A glutamate at the end of a helix, just ahead of a short acidic loop, marked the centre of the site on the target, a DUF465 domain-containing protein from Roseovarius. The binder was an antibody Fv, with its heavy chain (HC) and light chain (LC) each numbered sequentially rather than by an antibody convention. All structures and binding changes were computed from modelled interfaces, and none was measured.

Target sequence: MSQLPKEFYDEFPDHADQIKKLEAENPDFRAKALRYHELQRAAHRAEMDEEPQSQEADVEMMKERDTMRDELMRHIMI

Starting design: VH: EVQLVQSGAEVKKPGASVKVSCKASGFTFTSYYMHWVRQRPGQGLEWIGWINPGNGKTMFDPKFQGKARITVDASISTAYLELSRLRSDDTAVYYCSRRKLRYWGQGTLVTVSS VL: AVVMTQTPLSLPVTLGQPASISCKSSQSLGHSSNPYGFNWFQQRPGQSPKRLIYLASSRESGVPDRFSGSGSGTDFTLKISRVEAEDLGVYYCWQSLYPPQTFGQGTKLEIK

Backbone model:
């Protein structure tokens, strides 16, 4: 049973079967995917100007999102 | 509803100073950076700088350093842009806008002529 | 500072036809699929600018779906699938990630 939100699957539309397998078999992948999803939501809220955020925090969020996406894609592409 | 209401048009002579106000409502004033943007006649948008109203810290584009000063009066939820030593090429519409520039004031025309 | 370069600077169009505007940043504004701090603004004649697109591709509330943004890293595009009269005006890209925050030069969308 999928615990990941539909929005996560929507970001990787050609990889749904691999993501379902990884979610079921790899707890580290599932944890990183959930964290990545939460970062995507936080970026959306920051750009909607709904939460205060410093310029330094914007840069750090960009870097964390990029790193986590790269890690997730390495699992998805195997 | 977020609103930014700016002070009225100004006509100044070269060498004078001007102070434009931007009154905010509909949000916690001290929680969001306030930006100022210039648009000279027939030209594009130029970012001037921002202020953090919570602590008074500012950042400026280098070309406005020493020309522009940004301040706030948190008791009346108002940001200010002050321009000194005005020249004719400071003639422009000046906008205030909240962080990420999602919300804009109506603009204030400052005309500098001899 | 990050330089934002728009092309074209003037874009004559026929109503009902598509339009495309390019913006290139001198520094990356995020991974190719995770842009950050990249925005498009629309300024109609005599009006304040308004934000049209944030995060390179997300439409602001009330923006018609004929507007679409794409791109990442250093290369970004705004498209209008069918230009309408109310779309005429000037379009600006803007980066908010690295101070000093910078606008592109603007692209004037006008009738042929």
């Amino acid at each position: 049973m999928s615990q990941l939100p539909k929005e996560f699957y929507d970001e990787f539309p050609d990889h749904a079967d691999q993501i379902k397998k990884l979610e079921a078999e790899n707890p580290d992948f599932r944890a990183k995917a959930l964290r990545y999803h939460e970062l995507q939501r936080a970026a959306h809220r920051a750009e909607m100007d709904e939460e205060p955020q410093s310029q330094e925090a914007d840069v750090e969020m960009m870097k964390e999102r990029d790193t986590m996406r790269d890690e997730l894609m390495r699992h998805i592409m195997i | 509803e977020v609103q930014l209401v700016q002070s009225g048009a100004e006509v100044k002579k070269p060498g004078a100073s001007v102070k434009v106000s931007c009154k905010a409502s509909g949000f916690t004033f001290t929680s969001y950076y306030m930006h100022w943007v210039r648009q000279r006649p027939g030209q594009g948008l130029e970012w001037i700088g921002w202020i953090n109203p919570g602590n008074g810290k500012t950042m400026f584009d280098p070309k406005f350093q020493g020309k522009a000063r940004i301040t706030v009066d948190a008791s009346i939820s108002t940001a200010y842009l002050e321009l000194s030593r005005l020249r004719s090429d400071d003639t422009a519409v000046y906008y205030c806008s909240r962080r990420k520039l999602r919300y804009w004031g109506q603009g204030t025309l400052v005309t500098v002529s001899s | 500072a990050v330089v934002m370069t728009q092309t074209p600077l003037s874009l004559p169009v026929t109503l009902g036809q598509p339009a495309s505007i390019s913006c290139k940043s001198s520094q990356s504004l995020g991974h190719s699929s995770n842009p950050y701090g990249f925005n498009w603004f629309q300024q109609r004649p005599g009006q304040s600018p308004k934000r049209l697109i944030y995060l390179a591709s997300s439409r602001e509330s009330g923006v018609p779906d004929r507007f679409s943004g794409s791109g990442s890293g250093t290369d970004f595009t705004l498209k209008i699938s069918r230009v309408e009269a109310e779309d005429l005006g000037v379009y600006y890209c803007w980066q908010s990630l690295y101070p000093p925050q910078t606008f592109g030069q603007g692209t004037k969308l006008e009738i042929k």

In the starting model, this glutamate, target E47, formed a salt bridge with HC K100 and lay against LC Y54 and L55. HC R98 and R99 paired with target D49, while HC R99 and K100 also reached target D58. LC CDR1 lay across the target helices, and LC CDR3 met target Q55.

The first candidate, HC K100→H with LC P99→N, was predicted to weaken binding. The lysine, in HC CDR3, had bridged target E47 and D58, and the proline, in LC CDR3, had rested on target Q55. The variant could not be placed reliably on the target. A shorter, mostly neutral histidine would plausibly serve those carboxylates poorly, but neither substitution was tested alone, and both were discarded.

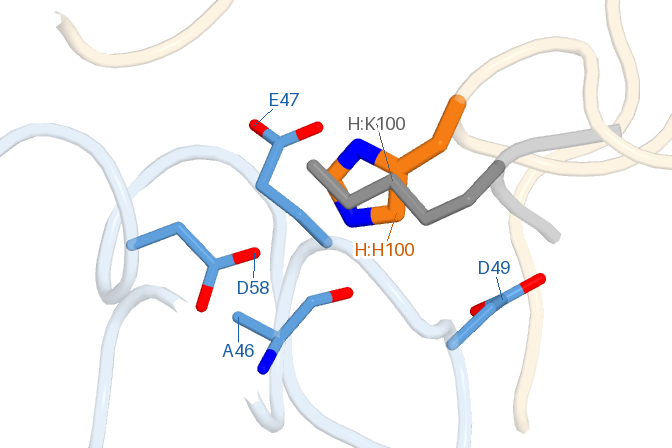
HC K100→H near target A46, E47, D49 and D58, with the old side chain in gray, the new one in orange and target residues in blue. The close-ups each come from a single predicted structure, whose polar contacts are dashed; some don't hold up in repeat predictions, and the text doesn't count them.

The candidate carrying LC Y54→W and LC S96→Y was expected to associate far less readily than the starting design. The framework tyrosine had covered target H44, E47 and M48, and the CDR3 serine had hydrogen-bonded to target Q55 through its backbone. No dependable complex emerged, so crowding by either larger ring remained a conjecture.

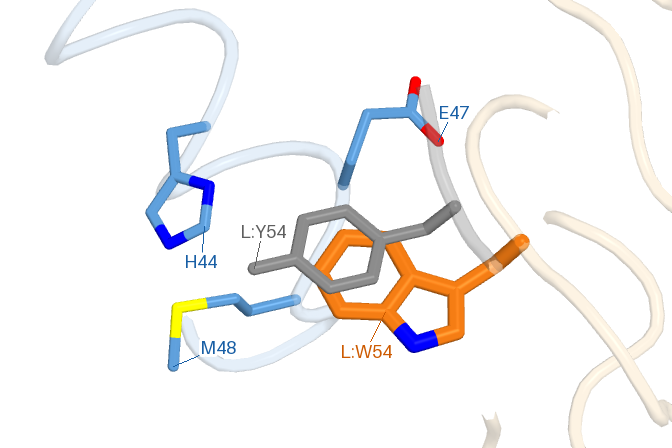
LC Y54→W beside target H44, E47 and M48.

For HC Y33→F with LC L29→V, the interface was computed to bind far worse. These CDR1 residues had only grazed target S54 and M62, respectively. Such marginal contacts did not explain the large loss, and the variant's binding geometry was unresolved.

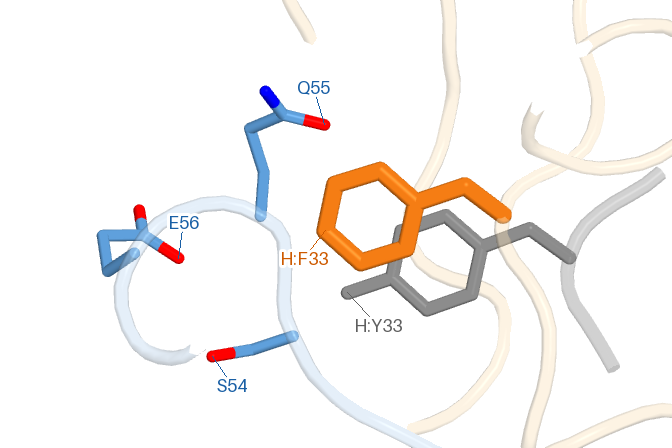
HC Y33→F near target S54, Q55 and E56.

HC R102→L weakened predicted binding. This CDR3 arginine had lain against target M48 and hydrogen-bonded to its backbone. A leucine side chain cannot make that bond, a possible cause of the loss, although there was no trustworthy model of the new complex. The starting design remained the best design so far.

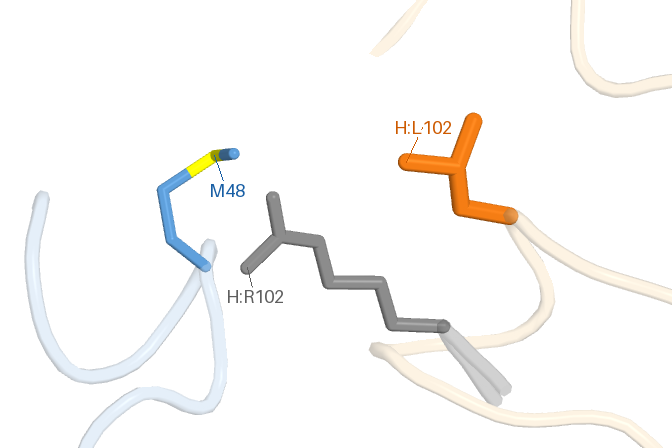
HC R102→L next to target M48.

The LC Y36→I candidate was predicted to associate more readily and became the best design so far. The CDR1 tyrosine had sat against target A43, D58, M61 and M62, with hydrogen bonds to target Q53 and D58. Isoleucine gave up those bonds but kept the packing and extended it to target R65, suggesting that a compact aliphatic group suited this alanine and methionine surface. Nearby, LC H31 and S32 gained hydrogen bonds to target D66, while HC R99 lost its salt bridge to target D58.

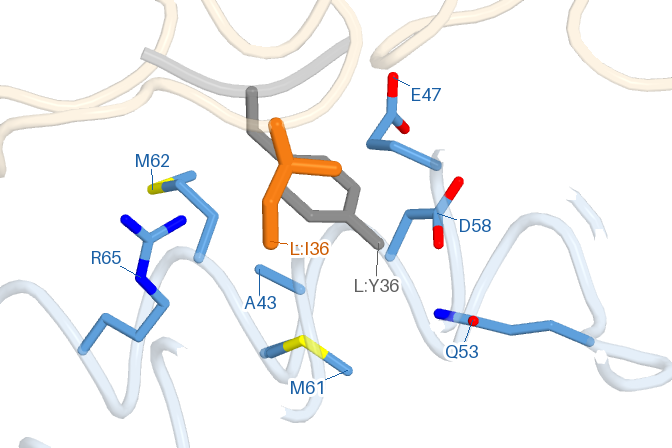
LC Y36→I among target A43, Q53, D58, M61, M62 and R65.

For LC G37→H with LC L55→T, the modelled interface bound worse, and the pair was dropped. The CDR1 glycine had scarcely reached target E47, whereas histidine pressed against it and formed a hydrogen bond. In CDR2, threonine kept the leucine's contacts with target H44 and E47 but not A43. HC R102 also lost its packing against target M48, and LC S32 its backbone bond to target D66. These losses may have outweighed the new contacts.

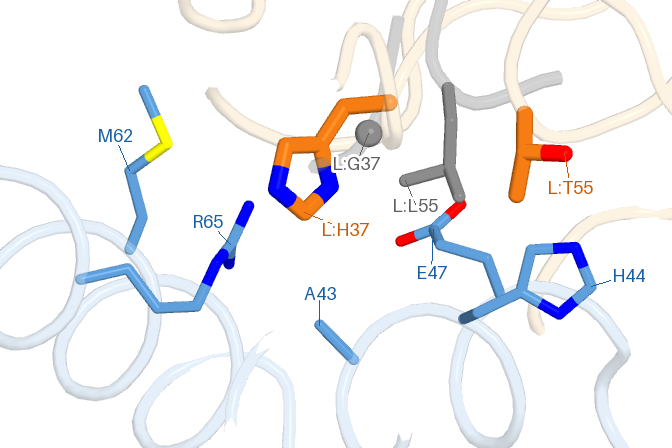
LC L55→T and LC G37→H with target A43, H44, E47, M62 and R65.

Combining LC I36→W and LC L97→S was computed to weaken binding. Of the broad patch under the isoleucine, tryptophan touched only target M62. The CDR3 leucine had contacted target D58, V59 and M62 and made a backbone bond to target Q55, but serine made no lasting contact. Reduced nonpolar packing at either position could have been responsible, and neither change was kept.

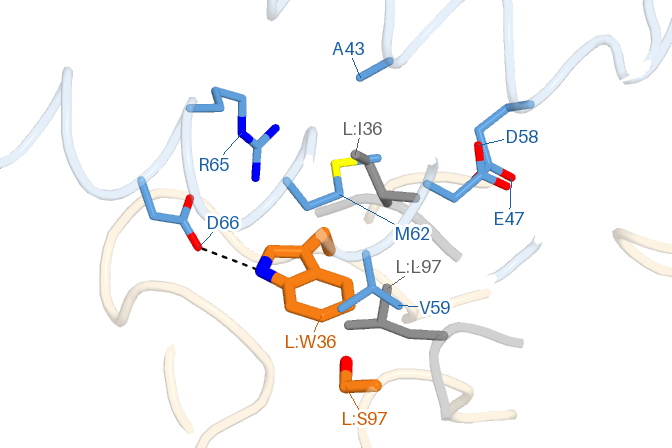
LC I36→W and LC L97→S near target A43, D58, V59, M62 and R65.

The LC G30→H candidate was expected to associate far less readily than the best design so far. This CDR1 glycine had only brushed target M62 and D66, and the variant gave no credible bound arrangement. The loop may have needed glycine's small size or its unusual backbone freedom.

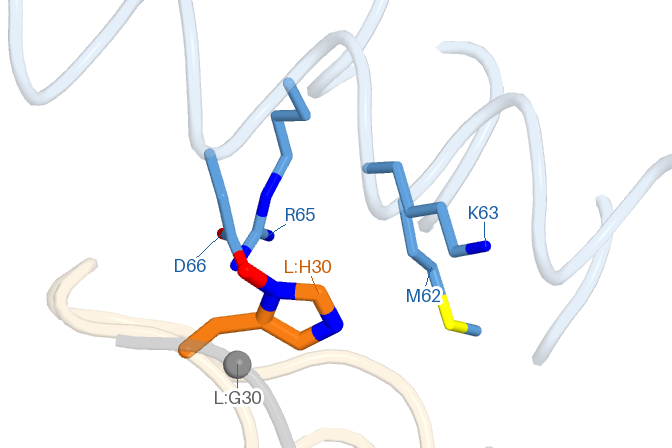
LC G30→H beside target M62, K63, R65 and D66.

For LC S33→T, the interface was predicted to bind about as well as before, and serine was retained. This CDR1 serine had packed against and hydrogen-bonded to target E11, with a backbone bond to target R65. Threonine kept only the hydrogen bond to E11, suggesting that the other contacts added little in this setting.

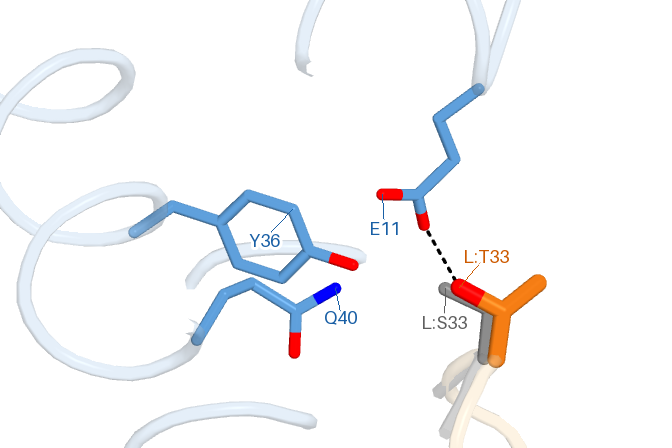
LC S33→T with target E11, Y36 and Q40.

LC Q101→N improved computed binding and was carried forward with LC I36. Both amides hydrogen-bonded to target Q55 from this CDR3 position, but with asparagine present, HC W50 bonded to Q55 as well. Shortening the side chain by a methylene may have let the target glutamine settle between partners from both chains.

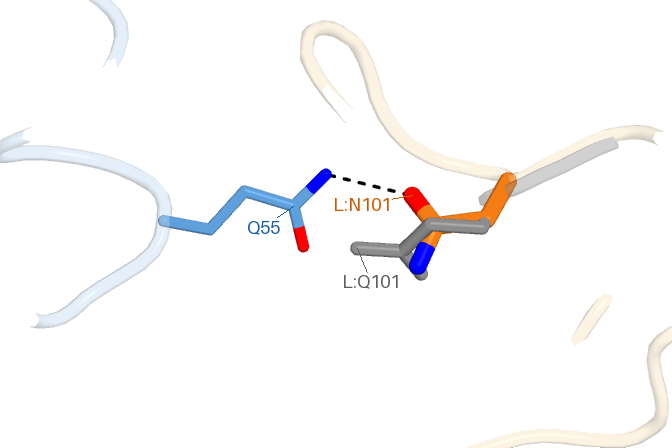
LC Q101→N next to target Q55.

Tried again on this updated design, LC G30→H gave a candidate predicted to associate far less readily. The glycine had again made only glancing contact with target M62 and D66, and the histidine variant again could not be positioned with confidence. The repeat pointed to a constraint local to LC CDR1.

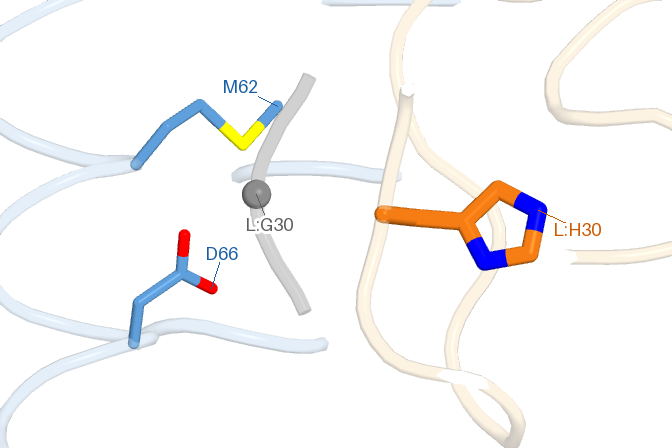
LC G30→H near target M62 and D66.

For LC G37→Q, the modelled interface bound far worse. Glycine had lain at the very edge of contact with target E47, and no reliable structure was obtained with glutamine. Together with the earlier histidine candidate, this suggested that a side chain here disturbed the loop beside LC I36.

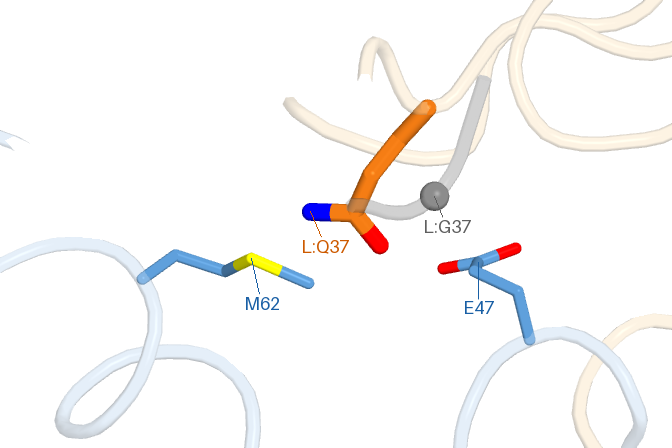
LC G37→Q with target E47 and M62.

LC N39→R with LC Y54→R was predicted to weaken binding greatly. The CDR1 asparagine had just skirted target E47, while the framework tyrosine had rested on target E47 and M48. The new contacts could not be established. Arginine might have been expected to suit the glutamate, but added bulk at LC 39 or loss of the ring at LC 54 may have overridden any attraction.

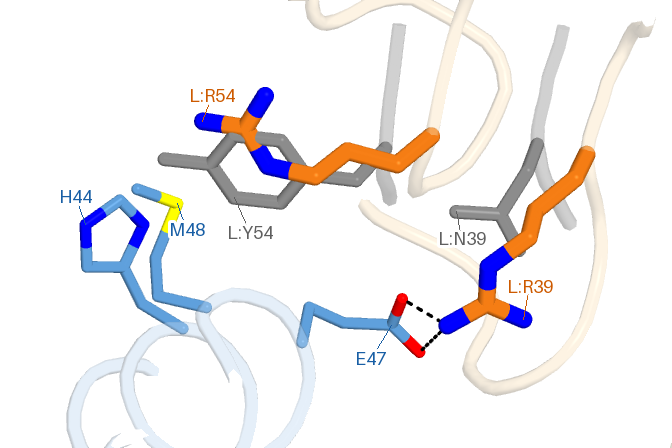
LC Y54→R and LC N39→R near target H44, E47 and M48.

The LC G37→R candidate was computed to associate far less readily, leaving the best design so far unchanged. In place of glycine's faint contact with target E47, there was no well-defined complex. Even a complementary charge was disfavored here, consistent with a limit set by space or backbone conformation.

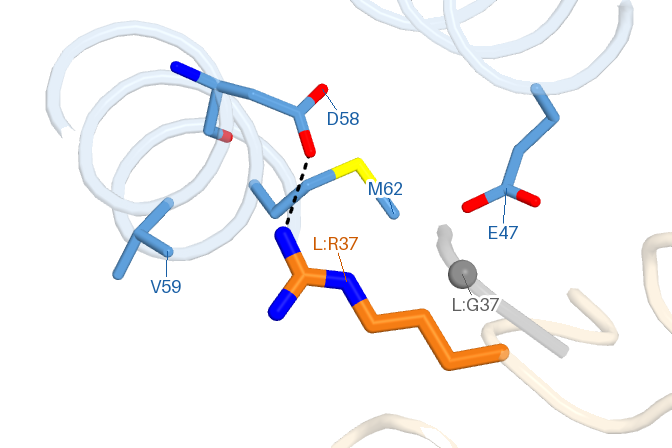
LC G37→R among target E47, D58, V59 and M62.

For LC S33→A with LC I36→Q, the interface was expected to bind worse, and both were set aside. Alanine lost the serine's hydrogen bonds to target E11, Q40 and R65 and touched target R69 instead. Glutamine hydrogen-bonded to target R65 but packed only against M62, giving up target A43, D58 and M61. An amide probably suited this patch less well than isoleucine, although its effect could not be separated from the alanine's.

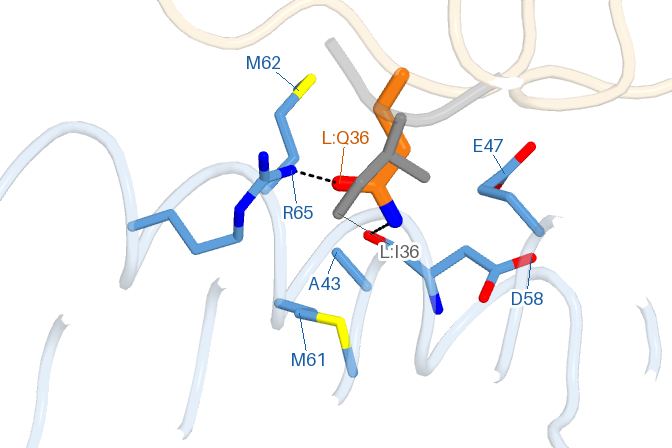
LC I36→Q with target A43, D58, M61, M62 and R65.

HC K100→R with LC N34→F improved predicted binding, and both substitutions were kept. Arginine preserved the lysine's salt bridges to target E47 and D58, added packing against target A46 and D49, and hydrogen-bonded to the A46 backbone, as its broad guanidinium group allows. In LC CDR1, phenylalanine retained the backbone bond to target R65 and laid its ring against target Q40 and H44. LC R51 also gained a salt bridge to target E47, while LC I36 exchanged contact with target M61 for E47. Either substitution, or both, could have produced the gain.

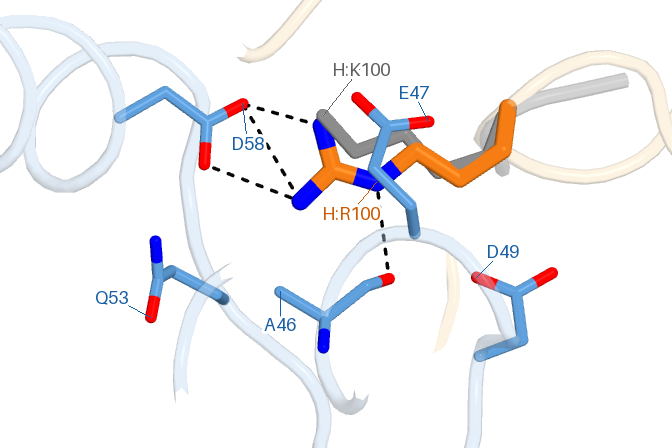
HC K100→R among target A46, E47, D49, Q53 and D58.

The best design overall therefore carried HC K100→R with LC N34→F, Y36→I and Q101→N. It was predicted to bind far better than the starting design, with moderate confidence in the modelled interface.

Final design: VH: EVQLVQSGAEVKKPGASVKVSCKASGFTFTSYYMHWVRQRPGQGLEWIGWINPGNGKTMFDPKFQGKARITVDASISTAYLELSRLRSDDTAVYYCSRRRLRYWGQGTLVTVSS VL: AVVMTQTPLSLPVTLGQPASISCKSSQSLGHSSFPIGFNWFQQRPGQSPKRLIYLASSRESGVPDRFSGSGSGTDFTLKISRVEAEDLGVYYCWQSLYPPNTFGQGTKLEIK

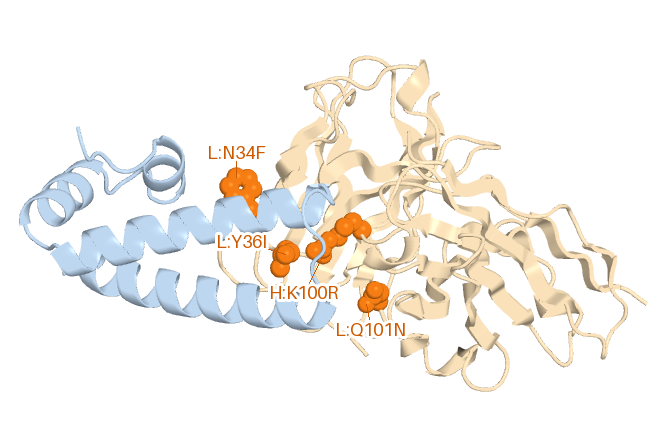
The whole final complex, with the target in pale blue, the binder in pale orange and side chains that differ from the start as orange spheres.

Taken together, the predictions favored long, basic side chains in HC CDR3: arginines at HC 98, 99 and 100 around target E47, D49 and D58, and another at HC 102 against the backbone of target M48. On the target helices they favored nonpolar packing, most clearly a compact isoleucine at LC 36 over target A43. Leucines at LC 55 and 97, tyrosine at LC 54 and phenylalanine at LC 34 completed that surface, though these positions were varied only in pairs. Target Q55 was better served by the shorter amide at LC 101, alongside HC W50, and target E11 accepted either serine or threonine at LC 33.

The predictions argued against replacing the glycines at LC 30 and 37 or putting leucine at HC 102. Paired substitutions also cast doubt on histidine at HC 100, tryptophan or glutamine at LC 36, and tryptophan or arginine at LC 54. Sparse contact did not make a position safe to change, since several of the largest predicted losses came from residues that hardly met the target.